# Nanobody side chains against ribosomal RNA large subunit methyltransferase H

The target is ribosomal RNA large subunit methyltransferase H from Gammaproteobacteria.

Target sequence: MQVKLFYISYKNKISSWEQDYLKKISSPIKLEMKPLLSKKSYKRIEDQKRYEGDLFLSGKADSSKYHCFDKSGKVLSTEKFANFLDVSQTVTALFIGGAYGIHNEIIDKASSLISIGKMEFTHELFRIMVLEQIYRVSCIHSNHPFHQI

Starting nanobody, numbered sequentially along the chain: DVQLVESGGGLVHPGGSLRLSCAASGRTDSVYAMGWFRQAPGKDREFVAAINLIGGRTYYADSVQGRFTISRDNDKNSVYLQMNSLKPEDTAVYYCAAKAFVTRGGRTEPLAYWGRGTQVTVSS

Structure prediction before any mutation:
Amino acid sequence: MQVKLFYISYKNKISSWEQDYLKKISSPIKLEMKPLLSKKSYKRIEDQKRYEGDLFLSGKADSSKYHCFDKSGKVLSTEKFANFLDVSQTVTALFIGGAYGIHNEIIDKASSLISIGKMEFTHELFRIMVLEQIYRVSCIHSNHPFHQI
Amino acid sequence: DVQLVESGGGLVHPGGSLRLSCAASGRTDSVYAMGWFRQAPGKDREFVAAINLIGGRTYYADSVQGRFTISRDNDKNSVYLQMNSLKPEDTAVYYCAAKAFVTRGGRTEPLAYWGRGTQVTVSS
Repeated sequence: MQVKLFYISYKNKISSWEQDYLKKISSPIKLEMKPLLSKKSYKRIEDQKRYEGDLFLSGKADSSKYHCFDKSGKVLSTEKFANFLDVSQTVTALFIGGAYGIHNEIIDKASSLISIGKMEFTHELFRIMVLEQIYRVSCIHSNHPFHQI
Repeated sequence: DVQLVESGGGLVHPGGSLRLSCAASGRTDSVYAMGWFRQAPGKDREFVAAINLIGGRTYYADSVQGRFTISRDNDKNSVYLQMNSLKPEDTAVYYCAAKAFVTRGGRTEPLAYWGRGTQVTVSS
């Protein structure tokens, strides 16, 4: 299972916490972190969201399906998220928007919307929660659940 | 914590069958796999069979492939080991095991839990 995680980033560096997840996430999941560096700050929120949406479309660069993390999305359990990644084909593109959320034109064309819950989180903390769920899915789908015992 | 209770062990003649059961209780919502290990006297504990509770994928040791079948209750809190064509070499204490996510110090790790075991004796 190949997962491309696109996300709006306001800095070039990933945290040590995120690096720990990248080390732990293993076969059968191949995770690619795809930071989309937001270099511009627009006064109007809608202009900022459109700019960040354009970053995603340019960074993804193909017409393949994608899914968005958004508060309006379906709240998935870890089990349902594991099944979602298993049946979503060999390559799954996921998008995490910026501080103001995702522009409606991006959301409207997404194959599905996913939520971790109704509460609000900082962008970095939300990304960590997504990485935790991907890590759990990698454990669930490992070749042998009792390997090394 | 997760508690595991095995049952169904006993004495059986070679070529016979037994069905082991394992019931999980406690914090079972984080359990994603269950399985069976066995330990004969003076030997290391060895893997027998496992089932992934999310997709139902099964795993078997080569020594039991085709003779043993692991299955689960639809509730996912119990697993069963159907042991057919039993041999004296299958004599052991059989342990149920579960894999669950546990969070310690802000880190999530898969952790194994073990039952007390049930004796299986295959003898003439």

Every structure and every effect on binding below comes from a structure prediction model's scoring of the interface; nothing here is measured.

## CDR2, CDR1 and the middle of CDR3

Trial 1 makes three edits to the starting design, which serves as the template: tyrosine 59 to threonine in CDR2, and alanine 98 to tryptophan and glutamate 109 to phenylalanine in CDR3. Against the target, this variant is predicted to perform far worse than the template, which stays unchanged. Tyr59 packs on the target's His144 and Pro145, while Ala98 and Glu109 only graze Phe146 and Tyr135. With the edits, the model finds no pose it trusts. Threonine has no aromatic ring to lay against His144, which may contribute, but the three edits cannot be separated.

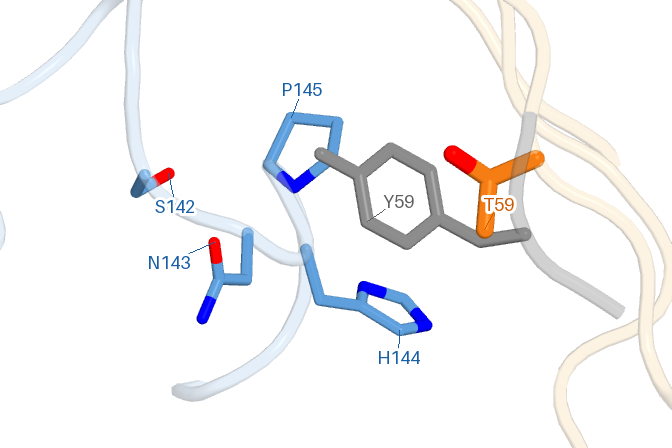
Close-up of tyrosine 59 to threonine, with the old side chain gray, the new one orange and the target's Ser142, Asn143, His144 and Pro145 blue. The close-ups each come from a single predicted structure, whose polar contacts are dashed; some don't hold up in repeat predictions, and the text doesn't count them.

Trial 2 pairs tyrosine 32 to aspartate in CDR1 with threonine 108 to tyrosine in CDR3. Per the model, the pair probably impairs recognition of the target severely, and the template stands. In the template, Tyr32 packs on the target's Ile140. Thr108 hydrogen-bonds to Glu132, packs on Tyr135 and makes a backbone hydrogen bond to Tyr135. The variant yields no reliable pose. A charged aspartate is probably a poor partner for greasy Ile140, though the tyrosine may share the blame.

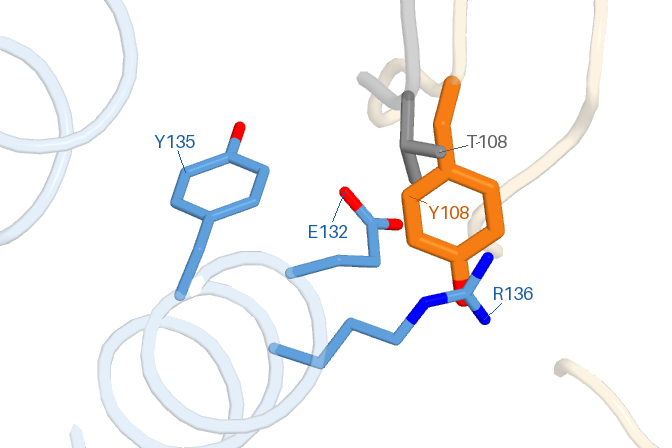
Close-up of threonine 108 to tyrosine, the variant laid onto the earlier design's pose, with the target's Glu132, Tyr135 and Arg136.

Trial 3 combines tyrosine 32 to threonine with two CDR3 edits, threonine 103 to proline and glutamate 109 to arginine. Applied to this binder, the set is predicted to be strongly detrimental to binding the target, so the template is kept. Thr103 and Glu109 make only glancing contact with the target's Arg136 and Tyr135, so Tyr32, packed on Ile140, has the most to lose. Threonine is smaller and likely covers Ile140 less well. No dependable pose emerges to confirm it.

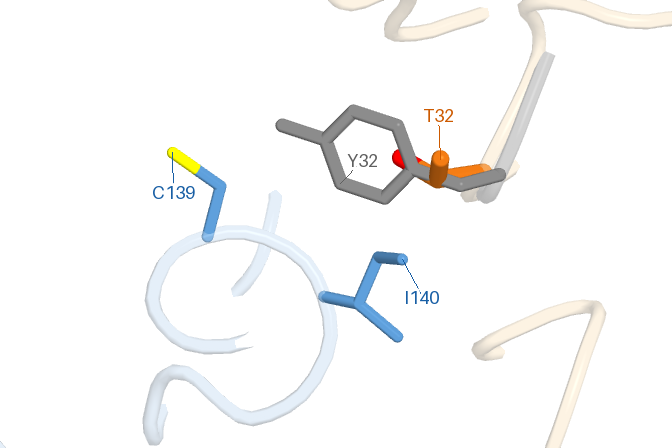
Close-up of tyrosine 32 to threonine, the variant laid onto the earlier design's pose, with the target's Cys139 and Ile140.

Trial 4 stays within CDR3: lysine 99 to phenylalanine, threonine 103 to glutamate and proline 110 to threonine. The variant is predicted to bind about as strongly as the template, which is retained. Lys99 hydrogen-bonds to the backbone of the target's Pro145 and packs on Phe146; Phe99 gives up that bond but packs on both residues. Glu103 finds no lasting partner, and Thr110 brushes Tyr135 and Cys139 just as Pro110 does. Elsewhere, Phe47 and Tyr59 lose His144, while Arg107 gains packing on Trp17. Aromatic packing at 99 may roughly repay the lost hydrogen bond.

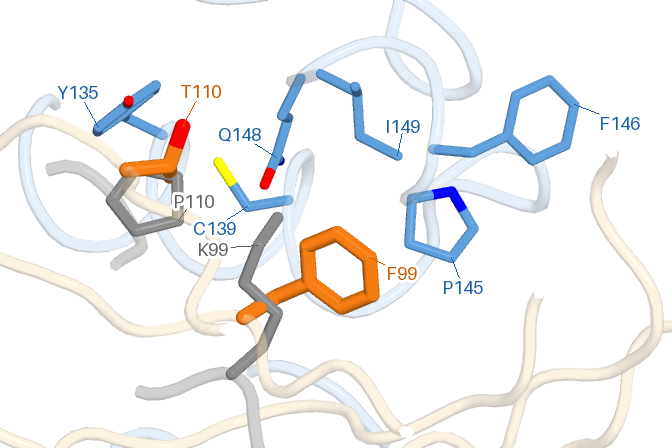
Close-up of lysine 99 to phenylalanine and proline 110 to threonine, with the target's Tyr135, Cys139, Pro145, Phe146, Gln148 and Ile149.

## The loop from His144 to Phe146

Trial 5 makes two edits: tyrosine 59 to tryptophan in CDR2 and alanine 112 to valine at the end of CDR3. In the event of both, affinity for the target is predicted to increase, and the variant becomes the new template. Trp59 packs on the target's His144 and Pro145, as Tyr59 does. Ala112 barely reaches Ile149, whereas Val112 packs on both Phe146 and Ile149. The larger nonpolar side chain plausibly helps there, although the trial does not separate it from the tryptophan.

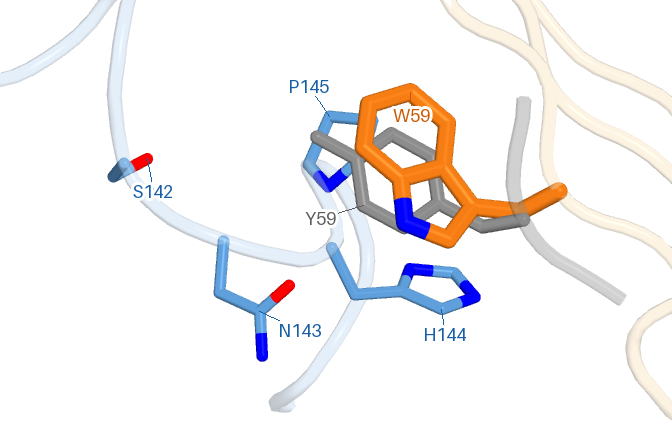
Close-up of tyrosine 59 to tryptophan, with the target's Ser142, Asn143, His144 and Pro145.

Trial 6 edits glycine 35 to arginine in CDR1, alanine 50 to glycine in CDR2 and phenylalanine 101 to leucine in CDR3. Against the target, this variant is predicted to perform far worse than the template, which remains in place. Arg35 does gain hydrogen bonds to the target's Asn143 and to the backbone of His144, and Leu101 keeps its packing on Arg136, Cys139 and Ile140. But Gly50 loses Phe146, the pose shifts, and Ala33, Phe37 and Phe47 lose packing on Pro145, Phe146 and His144 respectively. A bulky arginine in place of glycine may be what pushes the binder out of position.

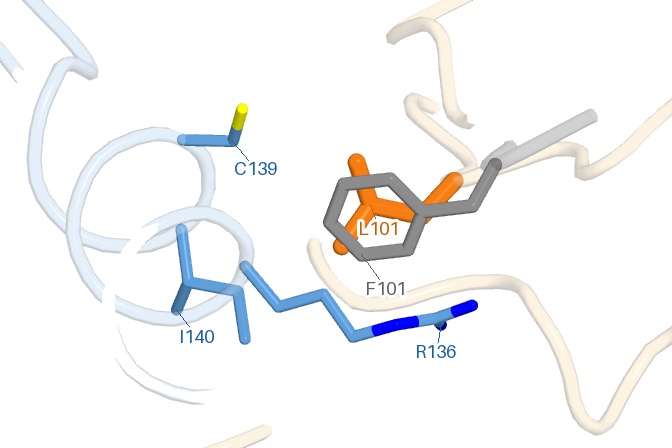
Close-up of phenylalanine 101 to leucine, with the target's Arg136, Cys139 and Ile140.

## The patch at Cys139 and Ile140

Trial 7 joins tyrosine 32 to leucine in CDR1 with arginine 107 to proline in CDR3. Per the model, the pair probably impairs recognition of the target severely, and the template holds. Tyr32 now packs on the target's Cys139 and Ile140; Leu32 keeps only Ile140. Arg107 forms a salt bridge with Asp20, which Pro107 replaces with packing on Tyr21. Phe101 also loses Ile140. Losing the charge pair may hurt, as may losing the tyrosine; this trial cannot say which matters more.

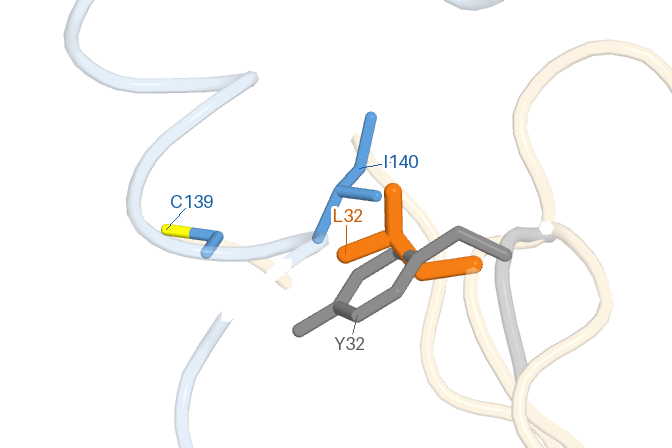
Close-up of tyrosine 32 to leucine, with the target's Cys139 and Ile140.

Trial 8 takes valine 31 to threonine and tyrosine 32 to leucine in CDR1, and glycine 55 to asparagine in CDR2. Applied to this binder, the set is predicted to be detrimental to binding the target, and the template is unchanged. Residue 31 has no steady contact before or after. Leu32 only skims the target's Cys139, and Asn55 adds slight touches to Ile140 and His141. Leucine's smaller, non-aromatic side chain probably covers this patch poorly.

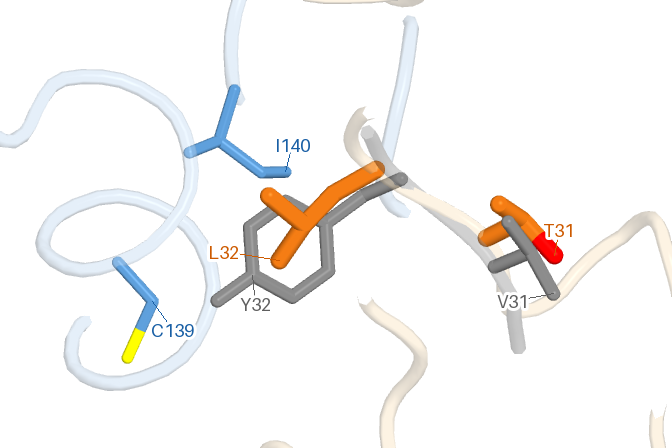
Close-up of tyrosine 32 to leucine and valine 31 to threonine, with the target's Cys139 and Ile140.

Trial 9 repeats tyrosine 32 to leucine and glycine 55 to asparagine, leaving Val31 alone. The variant is predicted to bind far less strongly than the template, which is kept. Leu32 packs on the target's Ile140 but loses Cys139, and Asn55 merely touches His141. The contacts do not explain why this variant fares worse than the version with threonine 31.

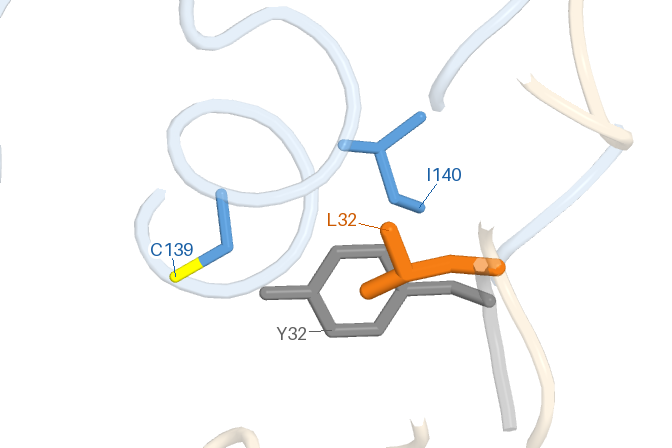
Close-up of tyrosine 32 to leucine, with the target's Cys139 and Ile140.

## CDR3 along the target's helices

Trial 10 edits arginine 57 to leucine in CDR2 and proline 110 to tryptophan in CDR3. In the event of both, affinity for the target is predicted to decrease sharply, so the template stays. Both original residues touch the target lightly, Arg57 at Asn143 and Pro110 at Tyr135 and Cys139. The variant has no pose the model trusts. Tryptophan may simply be too large for position 110, but the loss of Arg57 could matter too.

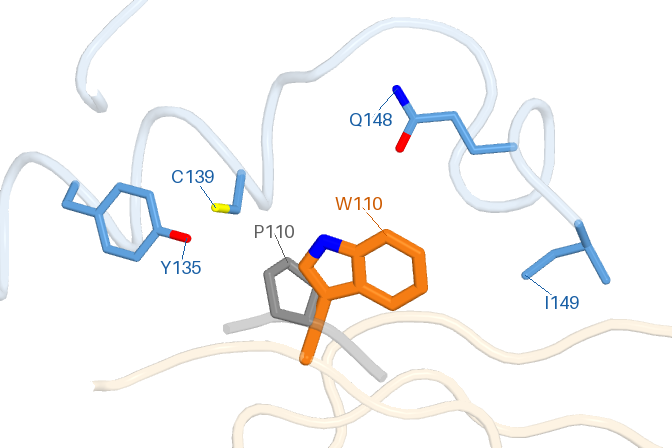
Close-up of proline 110 to tryptophan, with the target's Tyr135, Cys139, Gln148 and Ile149.

Trial 11 changes glycine 35 to proline, lysine 99 to aspartate and phenylalanine 101 to lysine. Against the target, this variant is predicted to perform far worse than the template, which is retained. Phe101 packs on the target's Arg136, Cys139 and Ile140, and Lys99 holds the backbone of Pro145 while packing on Pro145 and Phe146. None of this can be traced in the variant, whose pose is unreliable. Lysine at 101 would probably be repelled by Arg136, one likely problem among three edits.

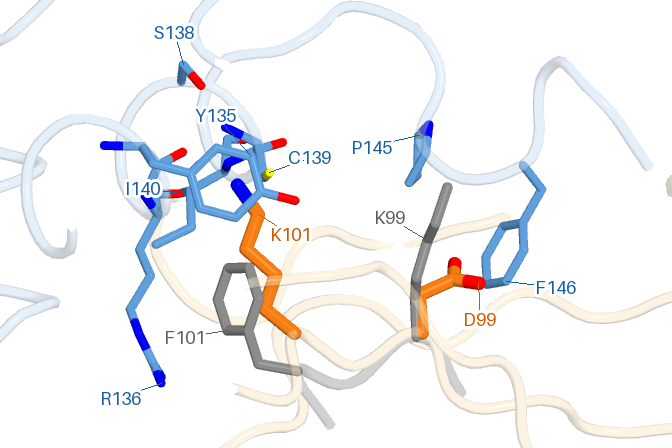
Close-up of phenylalanine 101 to lysine and lysine 99 to aspartate, the variant laid onto the earlier design's pose, with the target's Tyr135, Arg136, Ser138, Cys139, Ile140, Pro145 and Phe146.

Trial 12 applies tyrosine 32 to valine, phenylalanine 101 to tyrosine and threonine 108 to valine. Per the model, the set probably impairs recognition of the target severely, and the template stands. Thr108 hydrogen-bonds to the target's Glu132, packs on Tyr135, and makes backbone hydrogen bonds to Lys24 and Tyr135. Valine's side chain cannot hydrogen-bond to Glu132, a plausible part of the loss. The model settles on no clear pose, and the other two edits alter the Cys139 and Ile140 patch as well.

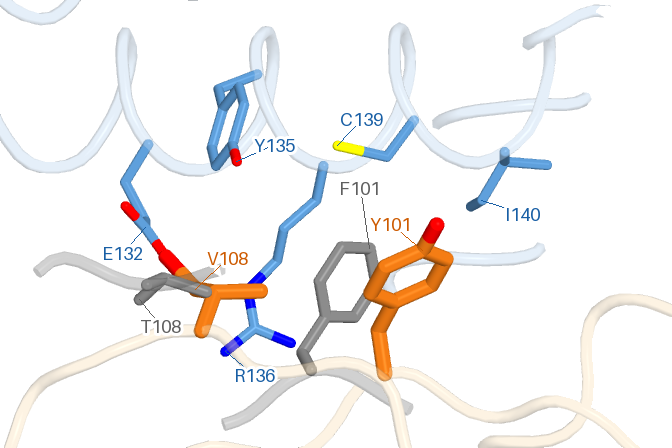
Close-up of threonine 108 to valine and phenylalanine 101 to tyrosine, with the target's Glu132, Tyr135, Arg136, Cys139 and Ile140.

Trial 13 edits three CDR3 residues: arginine 107 to proline, proline 110 to leucine and leucine 111 to glutamate. Applied to this binder, the set is predicted to be beneficial for binding the target, and it becomes the new template. Pro107 gives up the salt bridge with the target's Asp20 but packs on Trp17, Asp20, Tyr21 and Lys24. Leu110 packs on Cys139, which Pro110 hardly met, while residue 111 has no steady contact either way. Trp59 and Thr108 also gain hydrogen bonds, to Asn143 and Tyr21. The wider packing probably outweighs the lost charge pair.

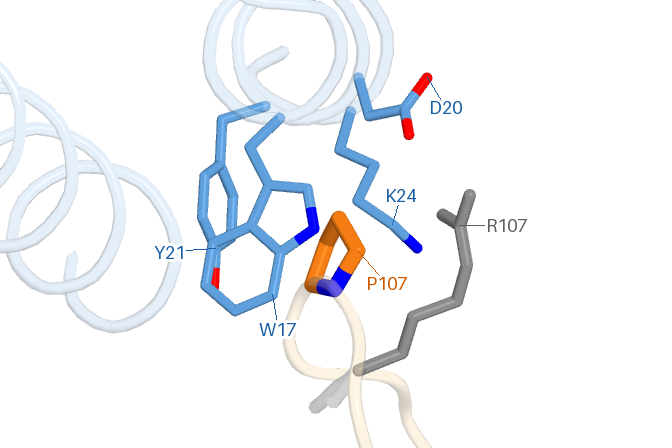
Close-up of arginine 107 to proline, with the target's Trp17, Asp20, Tyr21 and Lys24.

## CDR2 and the tip of CDR3

Trial 14 edits alanine 50 to aspartate and tryptophan 59 to phenylalanine in CDR2, and glycine 106 to isoleucine in CDR3. The variant is predicted to bind more strongly than the template and replaces it. Ala50 only packs on the target's Phe146; Asp50 also packs on His144 and Pro145, and hydrogen-bonds to His144 and the backbone of Phe146. Phe59 keeps His144 but drops Asn143 and Pro145. Ile106 packs on Trp17 and Tyr21, where Gly106 scarcely met Trp17. The new polar contacts at 50 plausibly help, though the gain belongs to the set.

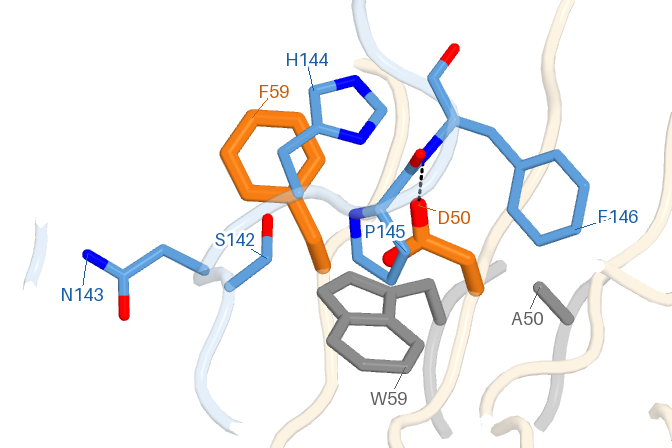
Close-up of alanine 50 to aspartate and tryptophan 59 to phenylalanine, with the target's Ser142, Asn143, His144, Pro145 and Phe146.

Trial 15 changes aspartate 50 to threonine, phenylalanine 59 to tyrosine and phenylalanine 101 to aspartate. In the event of all three, affinity for the target is predicted to decrease sharply, and the template is kept. Asp50's hydrogen bonds and Phe101's packing on the target's Arg136, Cys139 and Ile140 are both put at risk, and no trustworthy pose shows what replaces them. A charged aspartate at 101 probably suits nonpolar Ile140 badly.

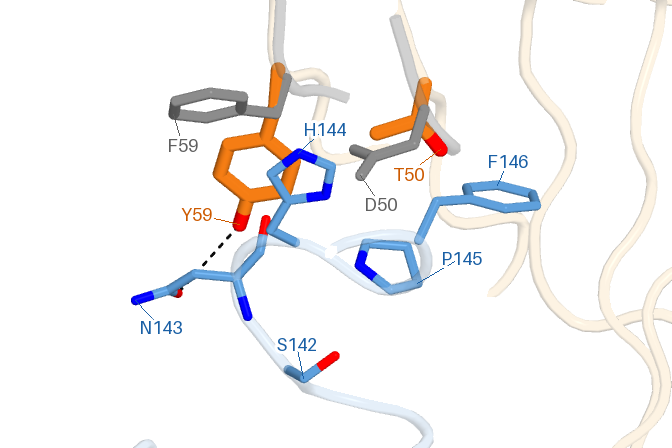
Close-up of aspartate 50 to threonine and phenylalanine 59 to tyrosine, with the target's Ser142, Asn143, His144, Pro145 and Phe146.

Trial 16 pairs tyrosine 32 to leucine with glycine 35 to phenylalanine, both in CDR1. Against the target, this variant is predicted to perform far worse than the template, which is unchanged. Leu32 barely meets the target's Cys139 and Ile140. Phe35 packs on Phe146, but Ala33, Phe37 and Phe47 lose Pro145, Phe146 and His144. The bulk added at 35 may disturb its neighbours.

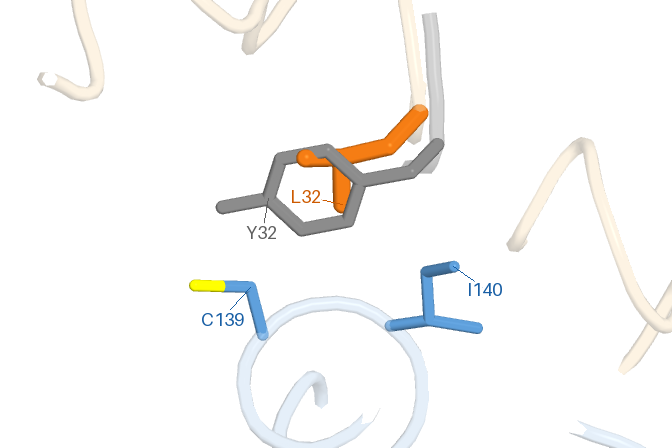
Close-up of tyrosine 32 to leucine, with the target's Cys139 and Ile140.

The overall best is therefore the trial 14 design, predicted to bind far better than the start. It carries Asp50, Phe59, Ile106, Pro107, Leu110, Glu111 and Val112.

Best design: DVQLVESGGGLVHPGGSLRLSCAASGRTDSVYAMGWFRQAPGKDREFVADINLIGGRTFYADSVQGRFTISRDNDKNSVYLQMNSLKPEDTAVYYCAAKAFVTRGIPTELEVYWGRGTQVTVSS

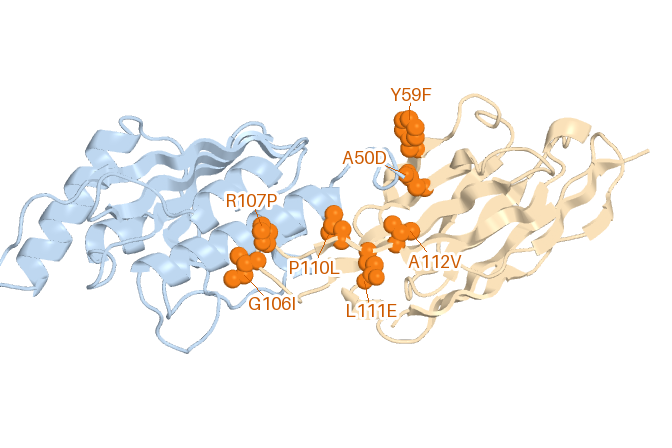
The whole final complex, target pale blue and binder pale orange, with the side chains that differ from the start as orange spheres.

## What this target wants from a binder

The predictions favor an aromatic residue at 32 against the target's Cys139 and Ile140: tyrosine is kept throughout, and every set replacing it with leucine, valine, threonine or aspartate is predicted to do worse. They also favor phenylalanine at 101, though its replacements always came with other edits. Position 59 accepts tyrosine, tryptophan or phenylalanine facing His144; threonine appears only in a set predicted to do far worse.

Aspartate at 50 suits the His144 to Phe146 loop, and valine at 112 suits Phe146 and Ile149. Along the helices, the best design uses isoleucine at 106, proline at 107 and leucine at 110 for packing, with threonine at 108 for hydrogen bonds. Position 99 tolerates lysine or phenylalanine.

What to avoid, with the doubt that shared trials bring, is bulk or proline at glycine 35, tryptophan at 110, and charge at 32 or 101.